Interviewer: What surface does this 88-residue minibinder cover?

Designer: A patch of strand, loop and helix on a lipoyl-binding domain-containing protein from Bacillota, where phenylalanines lie among acidic side chains. All structures and outcomes here are computed, not measured, with each effect drawn from comparing predicted interfaces.

Interviewer: The target reads: MIKYSENGLWIKQEDNRYTVGISPKGQDDIGDVSFVELFNQENLTIEDSFMSVEAAKAVTEFVSPLSGKVVAWHTELEDNPEMLNQVDTAVNWIYTLEEVDEAAFASLLDKDLPIVCEKKEGCEN

The starting binder reads: GPLPANVERARVRLFRDPNGRRMVKVSLRYRSRDDGEFRNKRVVLPMRDGQWLEITLPDGQRLAVFVDAPADAPWNNTPVDFELERLN

Computed backbone of the complex, before any changes:
Amino acid sequence: MIKYSENGLWIKQEDNRYTVGISPKGQDDIGDVSFVELFNQENLTIEDSFMSVEAAKAVTEFVSPLSGKVVAWHTELEDNPEMLNQVDTAVNWIYTLEEVDEAAFASLLDKDLPIVCEKKEGCEN
Amino acid sequence: GPLPANVERARVRLFRDPNGRRMVKVSLRYRSRDDGEFRNKRVVLPMRDGQWLEITLPDGQRLAVFVDAPADAPWNNTPVDFELERLN
Repeated sequence: MIKYSENGLWIKQEDNRYTVGISPKGQDDIGDVSFVELFNQENLTIEDSFMSVEAAKAVTEFVSPLSGKVVAWHTELEDNPEMLNQVDTAVNWIYTLEEVDEAAFASLLDKDLPIVCEKKEGCEN
Repeated sequence: GPLPANVERARVRLFRDPNGRRMVKVSLRYRSRDDGEFRNKRVVLPMRDGQWLEITLPDGQRLAVFVDAPADAPWNNTPVDFELERLN
């Protein structure tokens, strides 16, 4: 099952594990990524900053949509920040949680926020 | 301070490894001498108070970082001031 956050993340549930990555809306918001810092916490609470990104449209920190125990970080992102611009969720994932409150997951968005775009090639938002 | 000419971007953060050891994470965007393209690299080093910490990049370029850690730093991914110098 997949859900979305308002700050441009996808969340995939597979059994008791919840993987978080950057959604198409999140990718459009920031543009081409040139620098990534992962904060490597062992545990996250909702609204904790977990990653800093410098990109063509934005310099921002991402906050976690869920609380839980971090069981994996995609550490290759810091050496290969452009992986966040890929469409494949096996590539653009960031971290995986366990011990997540299912009610908190259930309250996330069922659909990603829309991209404001008139043309495929002309979109830069 | 100012970054070496081969380094476009750098950040330093303080953290503890699972055994409580004080560690330094240096996140770099540098110009590769192999092809002139920018590359990103994360380097993790043990903290050594009052000492320059040496970094060897994949293309053989060498840097030194001096970390100015506050006495009250929490060492939980804490950003810090630093000096970065090119060695070769």

In the binder's strands, Arg42 forms a salt bridge with target Glu78, and Asn77 rests against target Phe39. Would Arg42→Asn with Asn77→Trp make a stronger or weaker binder?

Designer: Weaker, by prediction. No reliable bound arrangement emerges. Losing the charge pair may matter, but the two substitutions cannot be separated.

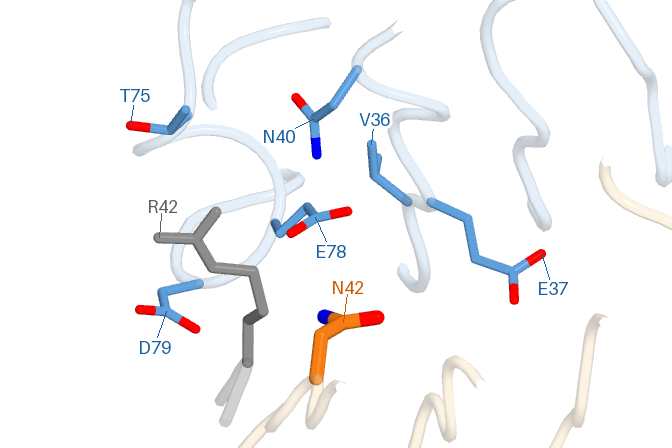
Arg42→Asn near target Glu78 and Asp79, with the old side chain gray, the new one orange and target residues blue. The close-ups each come from a single predicted structure, whose polar contacts are dashed; the text counts only contacts that most of the models share.

Interviewer: Binder Lys25 pairs with target Glu78 and hydrogen-bonds to the target's Leu38 backbone. Binder Asn40 bonds to the target's Ser34 backbone. Would Lys25→His with Asn40→Met help or hurt?

Designer: Hurt badly, the prediction says, leaving the binder's placement uncertain. Histidine is shorter and mostly neutral, and methionine lacks asparagine's amide, so both could forfeit polar contacts.

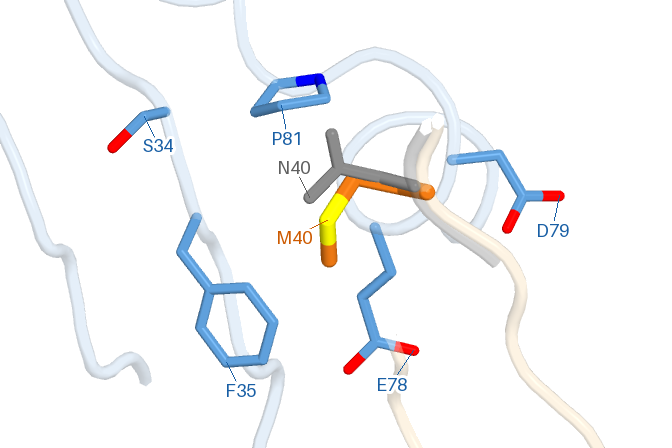
Asn40→Met, overlaid on the earlier pose, near target Ser34, Asp79 and Pro81.

Interviewer: Also on the binder's second strand, Arg29 touches target Phe35 and bonds to the target's Ser34 backbone. How does Lys25→Met with Arg29→Thr fare?

Designer: Far worse in the model, with no dependable pose. Removing two positive charges probably suits this acidic surface poorly.

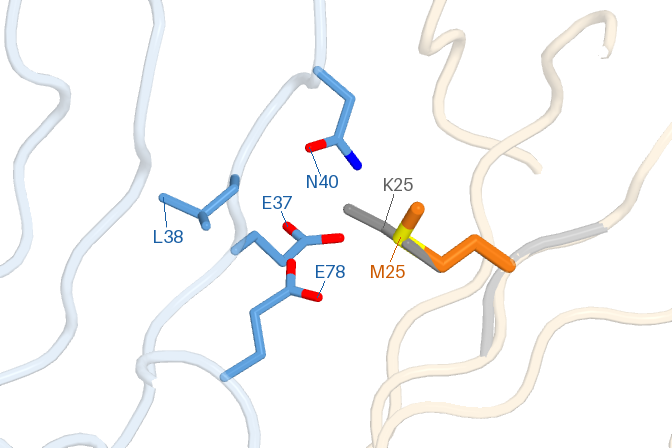
Lys25→Met, overlaid on the earlier pose, near target Leu38 and Glu78.

Interviewer: Between those positions, binder Ser27 touches target Phe35, while the binder's loop residue Ala5 has no steady contact. Does Ala5→Gly with Ser27→Leu retain, exceed or fall short of the starting binding?

Designer: It is predicted to exceed it, and becomes the current lead. Leu27 reaches target Phe35, Glu37 and Glu78, while Gly5 stays disengaged. The larger, hydrophobic side chain plausibly fills space that serine leaves empty.

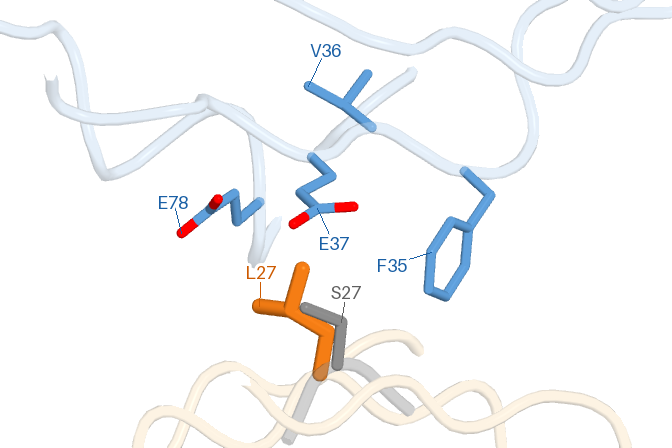
Ser27→Leu beside target Phe35, Glu37 and Glu78.

Interviewer: Arg9, on the binder's first strand, lies against target Phe35 and pairs with target Glu54. Stronger or weaker with Arg9→Pro?

Designer: Weaker, as modelled. Proline keeps neither contact, and binder Arg29 loses its hydrogen bond. Lacking a backbone amide hydrogen, proline may also disturb the strand.

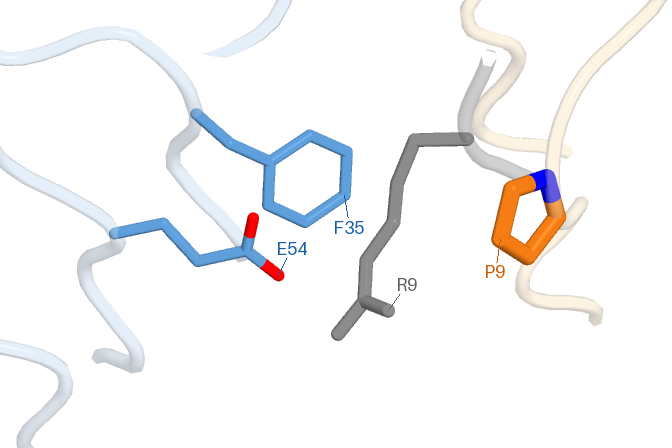
Arg9→Pro beside target Phe35 and Glu54.

Interviewer: Binder Pro79, on the sixth strand, has no steady partner. Would Pro79→Arg help or hurt, together with Leu27→Ile against target Phe35?

Designer: Help, by prediction, and both carry forward. Ile27 keeps leucine's partners, Arg79 forms a salt bridge with target Glu37, and binder Asn77 gains a bond to the target's Asn40 backbone. The added charge pair and isoleucine's preference for strands could each contribute.

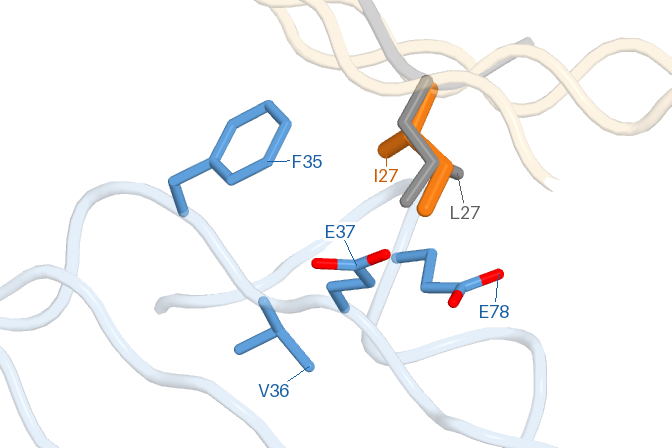
Leu27→Ile beside target Phe35, Glu37 and Glu78.

Interviewer: Binder Lys25 and Ile27 both touch target Glu78. How does Lys25→Tyr with Ile27→Tyr compare with the current lead?

Designer: It is predicted to fare far worse, without a trustworthy pose. Two rings may crowd the interface, and tyrosine cannot replace lysine's charge.

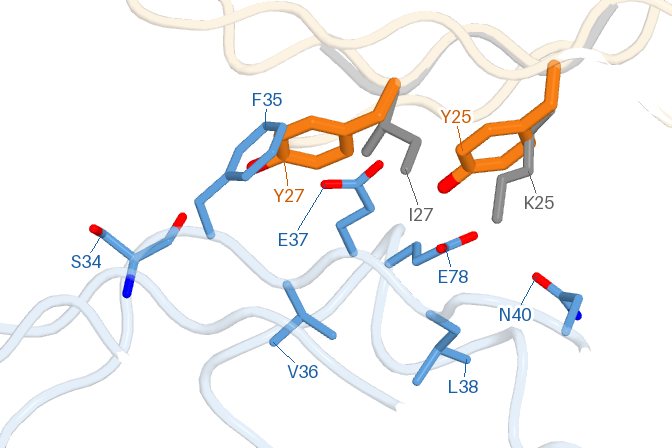
Lys25→Tyr and Ile27→Tyr, overlaid on the earlier pose, near target Phe35, Leu38 and Glu78.

Interviewer: Binder Asn77 contacts target Phe39 and Asn40, while Ala73, in a binder loop, has no steady partner. Does Ala73→Val with Asn77→Gly match, exceed or fall short of the current lead?

Designer: It exceeds it in predicted binding and takes over. Val73 makes no lasting contact and Gly77 only grazes the target loop, so the contacts don't explain the gain.

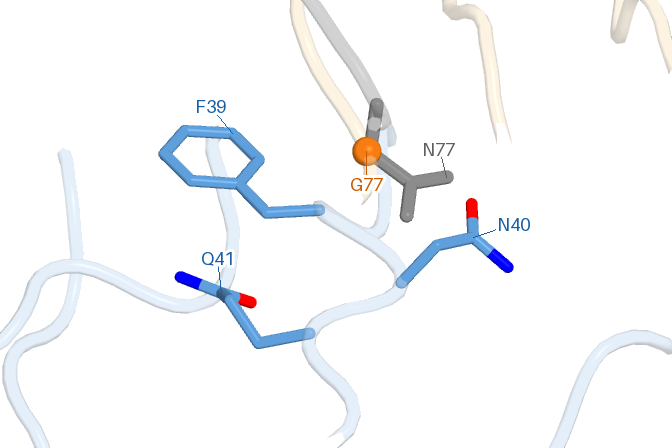
Asn77→Gly near target Phe39, Asn40 and Gln41.

Interviewer: Back at the binder pair touching target Glu78, would Lys25→Tyr with Ile27→Phe be stronger or weaker?

Designer: Much weaker, by prediction, with no convincing placement. Dropping the hydroxyl at position 27 brings no rescue, so bulk or the lost lysine remains the likely cause.

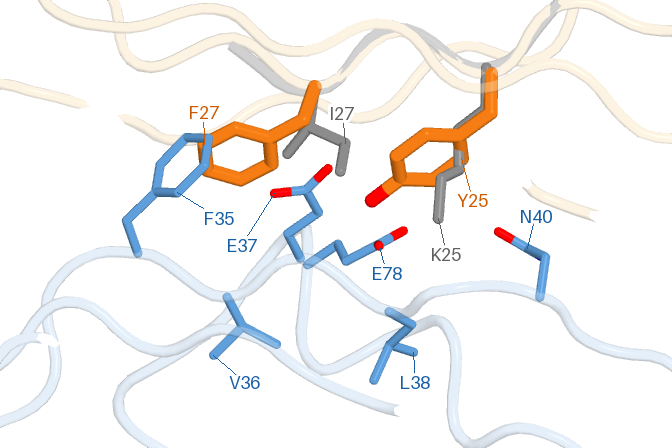
Lys25→Tyr and Ile27→Phe, overlaid on the earlier pose, near target Phe35, Glu37 and Glu78.

Interviewer: Binder Gly5 has no steady target contact. Would reverting it, Gly5→Ala, help or hurt?

Designer: Help, in the model, making this the current lead. Alanine gains no contact, though it might steady the loop. This suggests that the earlier gain comes from Ser27→Leu rather than the accompanying glycine.

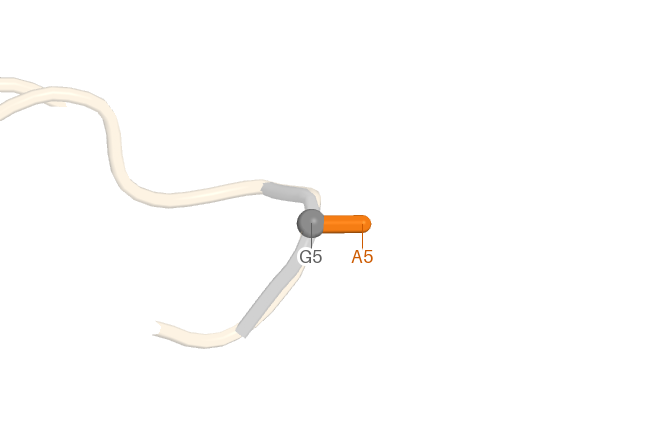
Gly5→Ala, with no target residue close enough to draw.

Interviewer: On the binder's first strand, Arg13 pairs with target Glu37 and leans on target Phe39. Binder Asn76 just brushes the target's loop. How does Arg13→Met with Asn76→Tyr fare?

Designer: Far worse, as computed. Met13 touches both partners but forms no salt bridge, Tyr76 finds no steady contact, and binder Lys25 loses a hydrogen bond to target Asn40. Packing alone may be insufficient, though the tyrosine could share the blame.

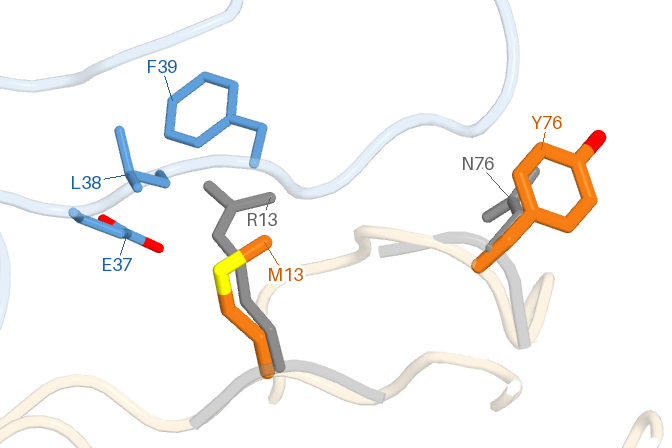
Arg13→Met and Asn76→Tyr with target Glu37, Leu38 and Phe39.

Interviewer: Binder Ile27 touches target Phe35, and binder Arg42 meets target Thr75, Glu78 and Asp79. Does Ile27→Met with Arg42→Gln retain, exceed or fall short of the current lead's binding?

Designer: It falls far short in the prediction. Met27 loses the phenylalanine, and Gln42 loses the threonine and the salt bridge, keeping its backbone bond to target Asp79. Either substitution could outweigh a new pairing of binder Lys41 with that aspartate.

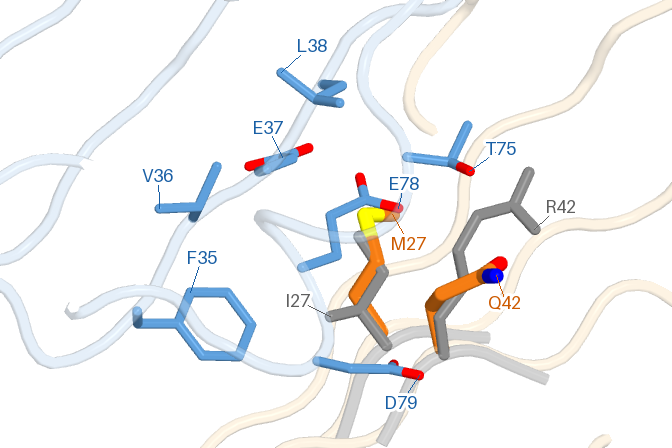
Ile27→Met and Arg42→Gln near target Phe35, Thr75, Glu78 and Asp79.

Interviewer: Binder Arg29 bonds to the target's Ser34 backbone, and binder Arg79 pairs with target Glu37. Stronger or weaker with Arg29→Lys and Arg79→Lys?

Designer: Neither; predicted binding is comparable, and the current lead stays. Both polar contacts disappear, though Lys29 still touches target Phe35. Those bonds seem dispensable, at least while the positive charges remain.

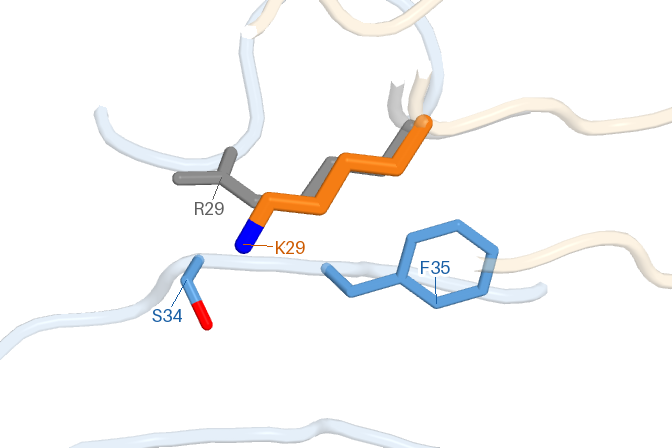
Arg29→Lys beside target Ser34 and Phe35.

Interviewer: Would Arg29→Ile with Arg42→Thr, replacing the arginines that meet target Ser34 and Glu78, help or hurt?

Designer: Hurt, by prediction. Ile29 still touches target Phe35 but loses the hydrogen bond, while Thr42 trades the salt bridge for a hydrogen bond to target Glu78. Reduced positive charge is a plausible reason.

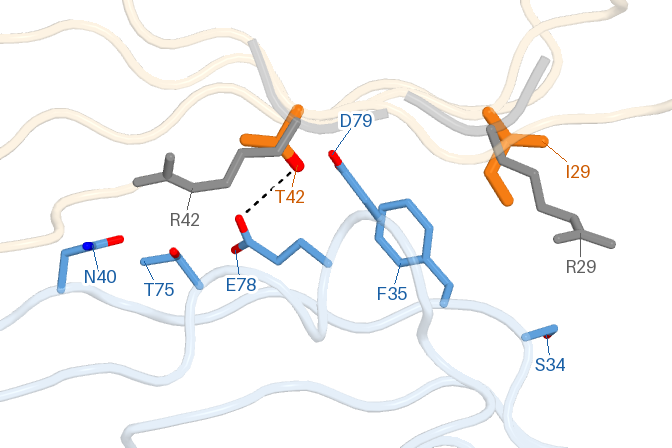
Arg42→Thr and Arg29→Ile near target Ser34, Phe35, Glu78 and Asp79.

Interviewer: Arg11, on the binder's first strand, lies against target Phe35 and pairs with target Glu37 and Glu54. How does Arg11→Tyr fare alongside Arg42→Asn, opposite target Glu78?

Designer: Far worse in the model. Tyr11 preserves the packing and Asn42 hydrogen-bonds to target Thr75 and Asp79, but both positions lose their salt bridges. Neutral contacts apparently cannot compensate.

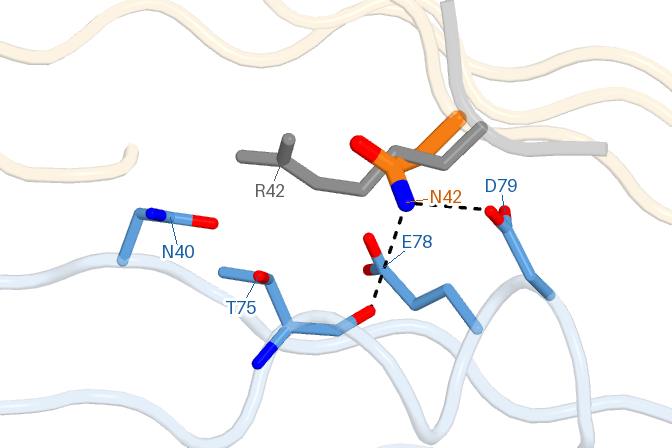
Arg42→Asn near target Thr75, Glu78 and Asp79.

Interviewer: Binder Arg9 and Arg79 pair with target Glu54 and Glu37, respectively. Does Arg9→Ala with Arg79→Lys match, exceed or fall short of the current lead?

Designer: Its predicted binding falls far short. Ala9 still touches target Phe35, but both salt bridges vanish. Since Lys79 is tolerated in another variant and Arg9→Pro hurts alone, losing Arg9 is the likelier cause.

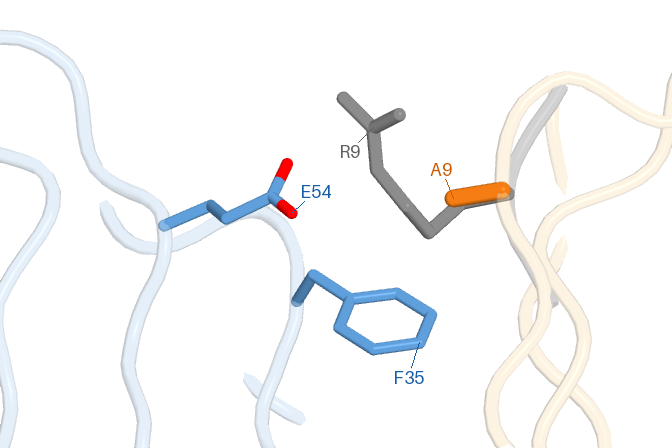
Arg9→Ala beside target Phe35 and Glu54.

Interviewer: Which design comes out best overall?

Designer: The one carrying Ser27→Ile, Ala73→Val, Asn77→Gly and Pro79→Arg. It has a confidently modelled interface and is predicted to bind far better than the start.

Its sequence is: GPLPANVERARVRLFRDPNGRRMVKVILRYRSRDDGEFRNKRVVLPMRDGQWLEITLPDGQRLAVFVDAPADVPWNGTRVDFELERLN

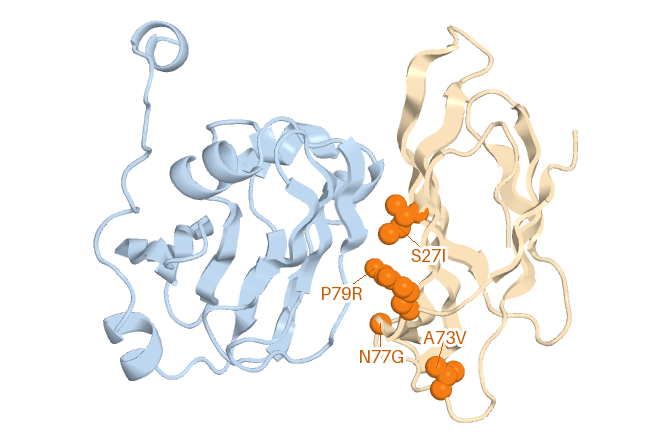
The final complex, with the target pale blue, the binder pale orange and side chains that differ from the start as orange spheres.

Interviewer: What does this target want from a binder?

Designer: The predictions favor long, positive side chains around a medium-sized hydrophobic one. Binder Arg9, Arg11 and Arg13 pair with target Glu54 and Glu37 while covering its phenylalanines, and binder Lys25 and Arg42 engage target Glu78. Among them, isoleucine or leucine at binder position 27 fits against target Phe35, while binder Asn40 bonds to the target's Ser34 backbone. Binder positions 29 and 79 accept arginine or lysine. Its Ala5, and Val73 with Gly77, are favored for reasons the contacts leave open.

The predictions disfavor proline at binder position 9, aromatic rings at 25 and 27 together, and neutral replacements for the main salt-bridging residues, though most of that evidence comes from paired substitutions.